The target is threonylcarbamoyl-AMP synthase from Pseudomonadota: MTGRGTRRRALRPRAAAAVIRSGGVVAYPTEAVYGLGCAPCNRTAVQRLLRIKGRAQAKGLILVAADPAQLTPFLAPVDPALQDRALATWPGPVTWLWPAAPHTPRWLTGDHDTLAVRVTDHPLAAALCRHAGTALVSTSANRSDAPPCRHAQAVDDTLGHGLDLILAGDTGGRDRPSEIRDLGSGRVLRPGG

The starting design is a 63-residue minibinder: MKFDYGYYIRNNPSVRRQFKQIFREEFKSEGDLSKKEFLKRYKKKYGKYAEILWEIYKEVKKE

The site is largely nonpolar. It runs from the target's Leu87 and Trp98, across a helical stretch holding Pro68, Ala69, Thr72 and Pro73, to loops bearing Pro77, Pro102, His103, Gly133 and Thr134. All structures and binding effects here are model predictions, and experiments might show something different.

After Y5E/F19L, the binder is predicted to hold on to the target far more loosely than the starting design does. Binder Tyr5 lies against target Thr72 and Pro77 and hydrogen-bonds to the Leu75 backbone, while binder Phe19 covers target Pro73. Both rings disappear and the variant cannot be placed reliably, so their separate costs are unclear.

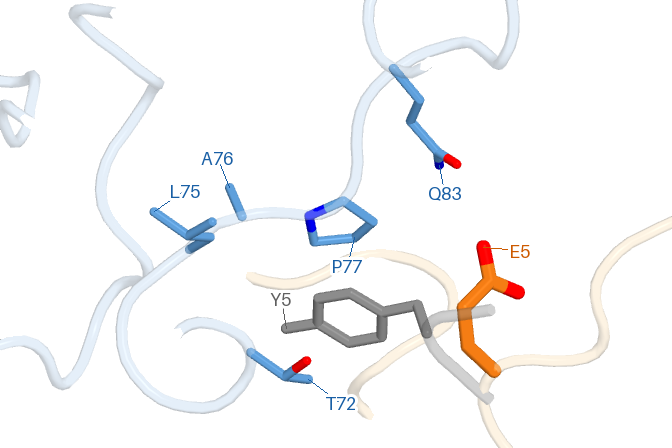
Y5E overlaid on the earlier pose near target Thr72, Leu75 and Pro77, with the old side chain gray, the new one orange and target residues blue. These views use one predicted model apiece and draw its polar contacts as dashes; some don't hold up in repeat predictions, and the text doesn't count them.

The R41K variant is predicted to bind about as well as the running best, still the starting design. Neither side chain makes a lasting target contact, and the positive charge is conserved. The pose shifts, moving binder Met1 from target Trp90 and Pro91 toward Thr72, Gln83 and Trp98. The substitution is not kept.

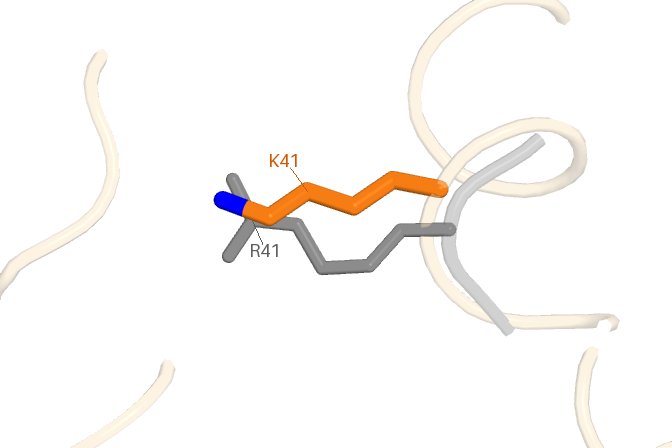
R41K with the old binder overlaid on the new pose, and no target residue close enough to draw.

K2R/F23M/F27K/K45I yields a binder expected to grip the target less firmly than the running best. Binder Phe23 and Phe27 rest against target His103, Lys45 meets target Pro102, and Lys2 is peripheral. Disturbing the cover over that loop may be costly, but the variant has no dependable pose to confirm this.

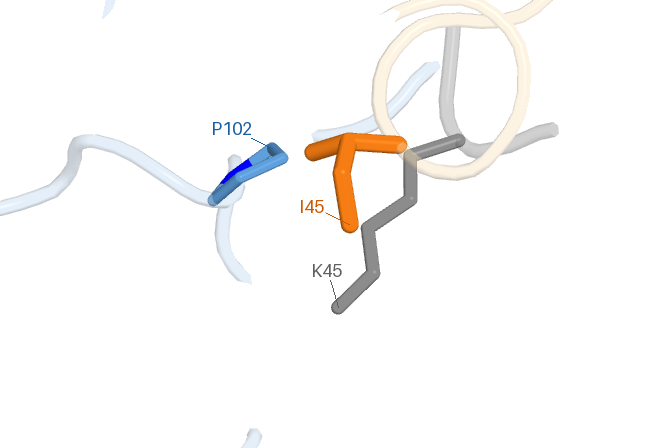
K45I overlaid on the earlier pose beside target Pro102.

With K2R/Y5W/I22L/L33M applied, predicted binding is reduced. Binder Tyr5 and Ile22 belong to the interface, the latter at target His103, whereas Lys2 only grazes it and Leu33 has no steady contact. The variant's placement is uncertain, and no single substitution can be blamed.

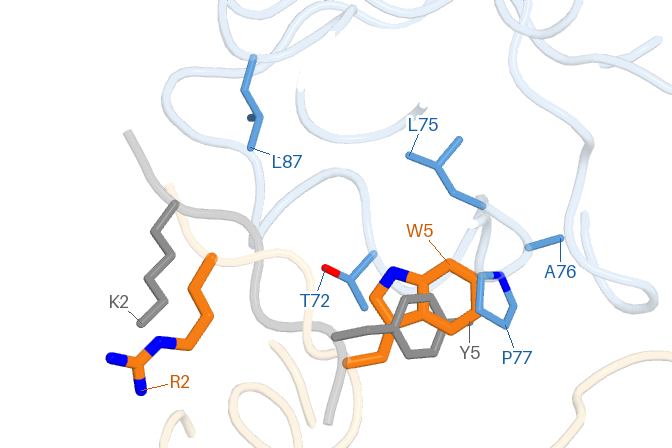
Y5W and K2R overlaid on the earlier pose near target Thr72, Leu75, Pro77 and Leu87.

Carrying Y5M, the binder forms a predicted interaction far weaker than that of the running best, with no reliable pose. Methionine is hydrophobic, but offers neither a flat ring for target Pro77 nor a donor for the Leu75 backbone. Hydrophobicity alone seems insufficient here.

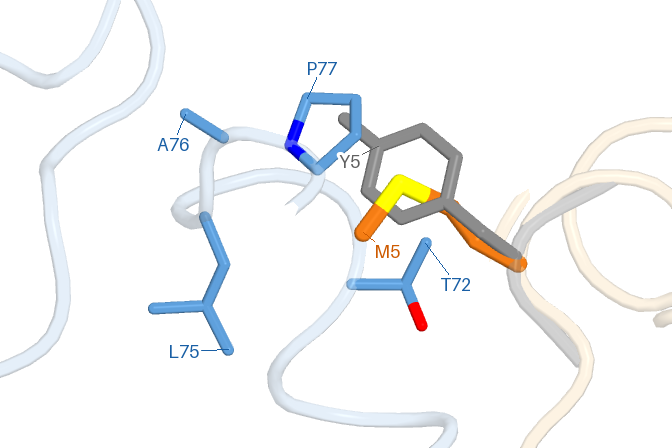
Y5M near target Thr72, Leu75, Ala76 and Pro77.

After S14D, the binder is expected to hold on more tightly and becomes the running best. In the binder's second helix, Ser14 only brushes target Gly133, whereas Asp14 settles against it. Binder Arg17 gains a hydrogen bond to the Gly133 backbone, and Gln21 and Ile22 reach target Cys41, although Glu26 loses its bond to target His103. The benefit may come from better seating of this helix.

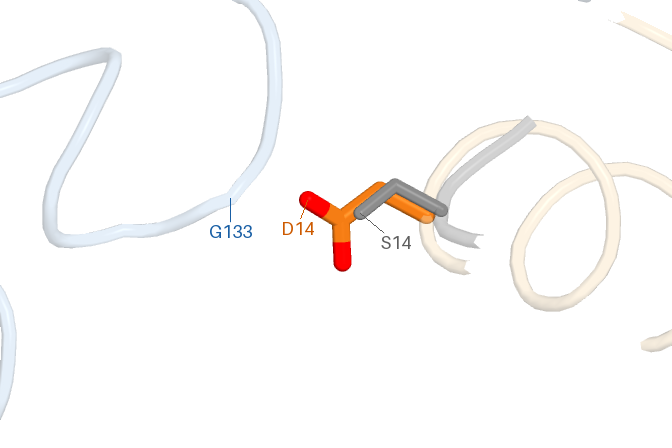
S14D beside target Gly133.

The Y8L/Y46G variant is predicted to bind less avidly than the running best. Binder Leu8 keeps the contact Tyr8 makes with target Ala69. Binder Tyr46, however, spans target Pro77, Ala101, Pro102 and His103, hydrogen-bonding to the last, and glycine leaves only a faint touch on Pro77. That loss is the likelier cause, though it is not tested alone.

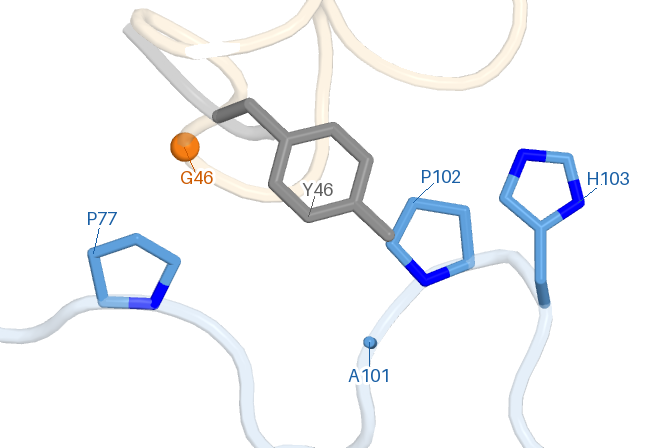
Y46G near target Pro77, Ala101, Pro102 and His103.

M1R/Y5W yields a binder predicted to grip more firmly, and it becomes the running best. Binder Arg1 gives up the contacts of Met1 with target Pro68, Leu87, Trp90 and Pro91. Binder Trp5 retains tyrosine's hydrogen bonds to the target's Thr72 and Leu75 backbone and extends to Ala101 and His103. A larger ring that still has a donor plausibly helps, although the substitutions share the credit and Y5W has already appeared in a weaker combination.

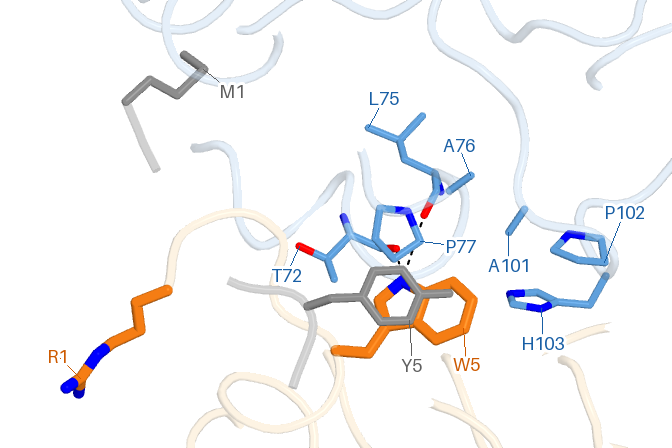
Y5W and M1R with the old binder overlaid on the new pose, near target Thr72, Leu75, Pro77 and His103.

With F19L applied, modelled binding is sharply reduced and the pose becomes uncertain. Binder Phe19 lies on target Pro73, and aromatic faces pair well with proline rings, which may be what leucine cannot supply. Each position changed in Y5E/F19L has now proved sensitive by itself.

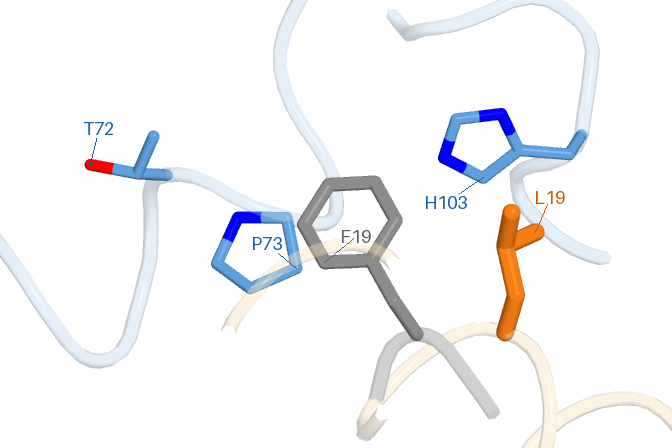
F19L near target Thr72, Pro73 and His103.

Carrying E26V, the binder forms a stronger predicted interaction and becomes the running best. Binder Glu26 has no steady partner by now, and valine just reaches target His103. Binder Trp5 also trades its backbone hydrogen bonds for one to target Gln83. Removing an unpaired charge may help, but so light a contact hardly explains the gain.

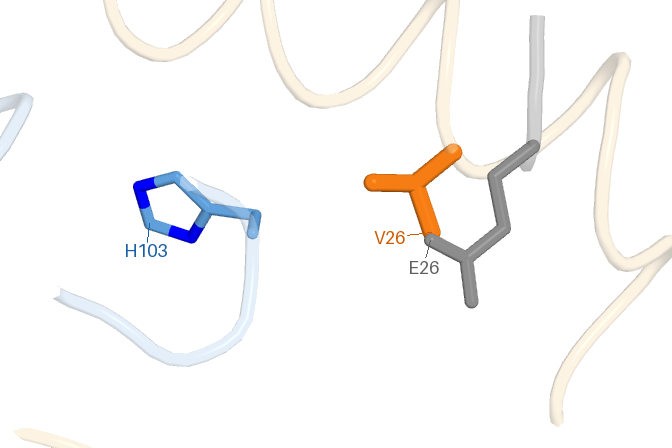
E26V beside target His103.

After K2R/F3L/I22L/R41K, the binder is expected to hold on more tightly, and all four substitutions enter the running best. Binder Leu3 keeps the contacts of Phe3 with target Pro68, Gln83, Leu87 and Trp98, adding a hydrogen bond from its backbone to Gln83. Binder Leu22 adds target Phe74 and Pro105 to the Cys41, Pro73 and His103 that isoleucine reaches. On the binder, Lys41 settles against target Pro102, Arg2 stays peripheral, and Trp5 regains its backbone bonds. Better nonpolar fit is a reasonable inference, though no substitution is isolated.

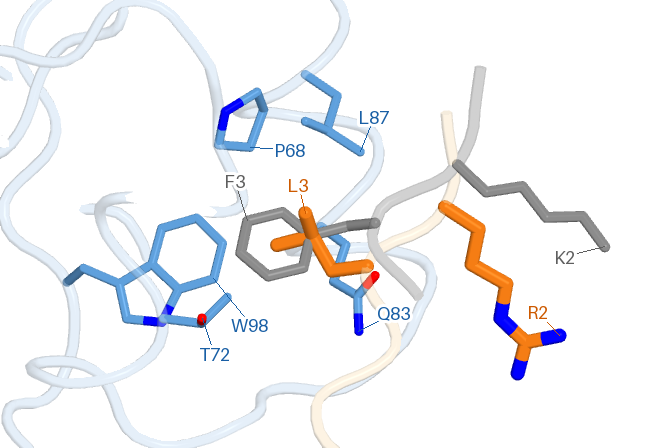
F3L and K2R near target Pro68, Gln83, Leu87 and Trp98.

The V15Q variant is expected to bind less avidly than the running best. Binder Gln15 still meets target Ala69 and Pro73, but a long polar side chain probably suits that nonpolar patch less well than valine. Contacts also slip elsewhere, including binder Leu3 with target Leu87 and binder Lys45 with target Pro102.

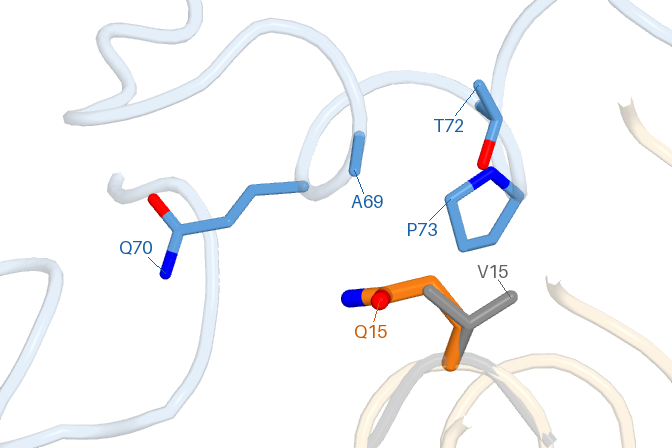
V15Q near target Ala69, Gln70, Thr72 and Pro73.

R1N/Y42M yields a binder predicted to grip far less firmly, with no trustworthy pose. Binder Arg1 only skims target Leu87, whereas Tyr42 lies against target Pro102 and His103 and hydrogen-bonds to the histidine. Losing that ring and hydroxyl is the more plausible cause, though the two changes are not separated.

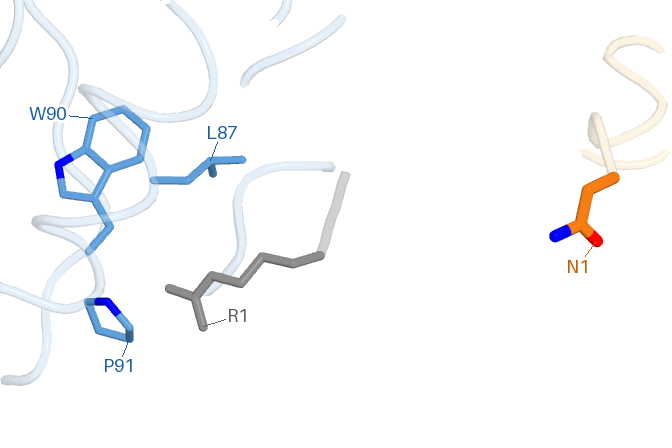
R1N overlaid on the earlier pose near target Leu87, Trp90 and Pro91.

With W5L/Y8T/Q21E/Y49R applied, predicted binding is greatly reduced. Binder Leu5 touches only target Thr72, losing tryptophan's hydrogen bonds and wider coverage. Binder Thr8 keeps target Ala69 and Thr72, Glu21 loses target Cys41, and Arg49 moves from target Pro77 to Pro102 and His103. The pose shifts, drawing binder Gln18 and Leu22 off target Pro73. The result fits a need for a ring at position 5, though the other changes may contribute.

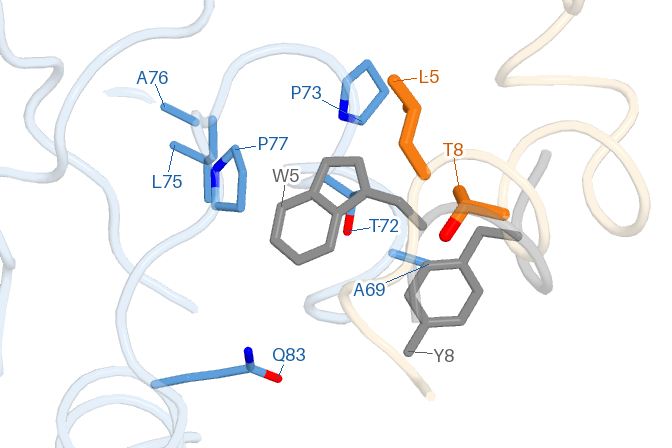
W5L and Y8T near target Ala69, Thr72, Leu75 and Pro77.

Carrying R17Q, the binder forms a predicted interaction that roughly matches that of the running best. Binder Arg17 by now only grazes target Gly133, and glutamine makes no steady contact, so little appears to be at stake. The running best keeps arginine.

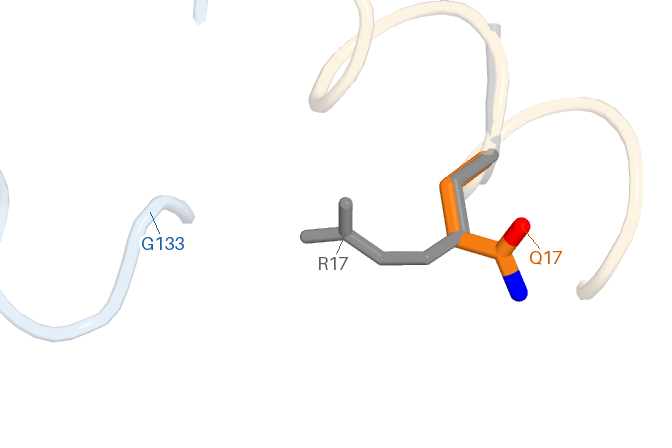
R17Q near target Gly133.

After F23M, the binder is expected to hold on about as tightly as the running best does. Binder Met23 takes over phenylalanine's contact with target His103, suggesting that nonpolar bulk is enough here. The substitution is not carried forward.

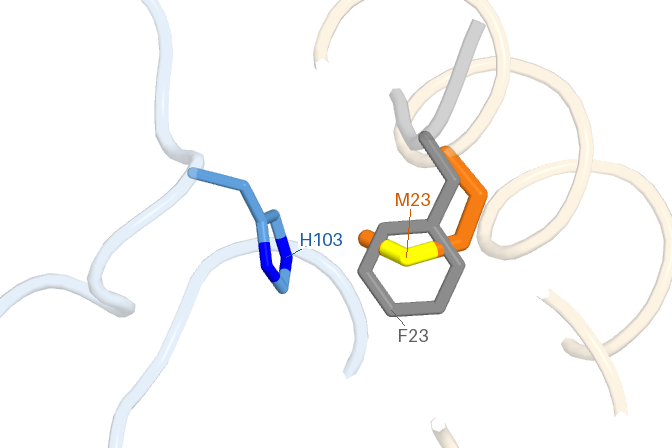
F23M beside target His103.

The Q18Y variant is predicted to bind far less avidly than the running best. Binder Gln18 fits against target Pro73 and Phe74 and hydrogen-bonds to Thr134. A rigid ring may crowd that space and misplace the bond, though the variant's pose is too uncertain to tell.

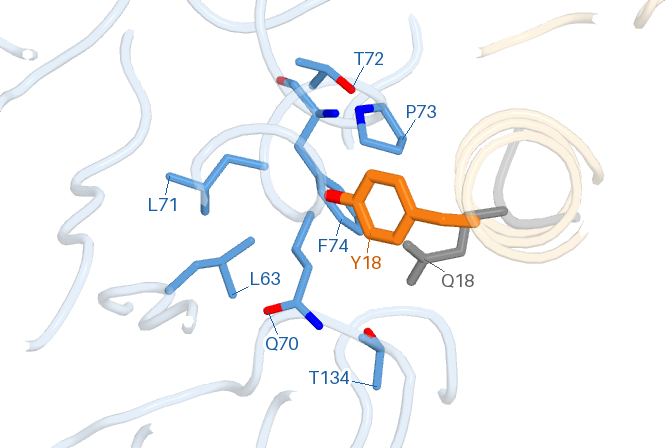
Q18Y overlaid on the earlier pose near target Pro73, Phe74 and Thr134.

The best design overall carries M1R/K2R/F3L/Y5W/S14D/I22L/E26V/R41K, has a confidently modelled interface, and is predicted to bind far better than the start: RRLDWGYYIRNNPDVRRQFKQLFREVFKSEGDLSKKEFLKKYKKKYGKYAEILWEIYKEVKKE

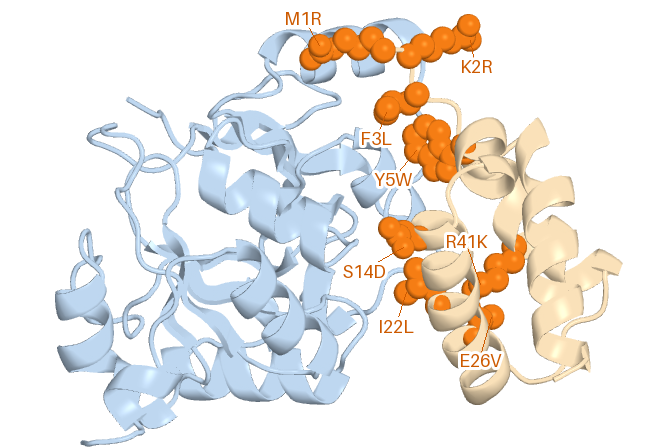
The final complex, with the target pale blue, the binder pale orange and side chains that differ from the start shown as orange spheres.

The predictions favor a binder that covers this target's prolines with rings and supplies a few well-placed hydrogen bonds. Binder position 5 does best with a large aromatic donor, tryptophan or tyrosine, lying against target Pro77 and able to reach the Thr72 and Leu75 backbone. Around target Pro73, the favored binder residues are Phe19, a compact nonpolar Val15, and Gln18 with its bond to target Thr134. Binder Asp14 beside target Gly133 and Val26 near target His103 each improve predicted binding on their own.

Evidence from combined substitutions also favors binder Tyr42 and Tyr46 along the target's Pro102 loop, Leu3 by target Leu87 and Trp98, and Leu22 between target Cys41 and His103. Binder positions 17 and 23 tolerate the alternatives tried. The predictions argue against removing the rings at binder positions 5 and 19, and probably 42 and 46, as well as against a long polar side chain at 15, a bulky ring at 18 or an unpaired acid at 26.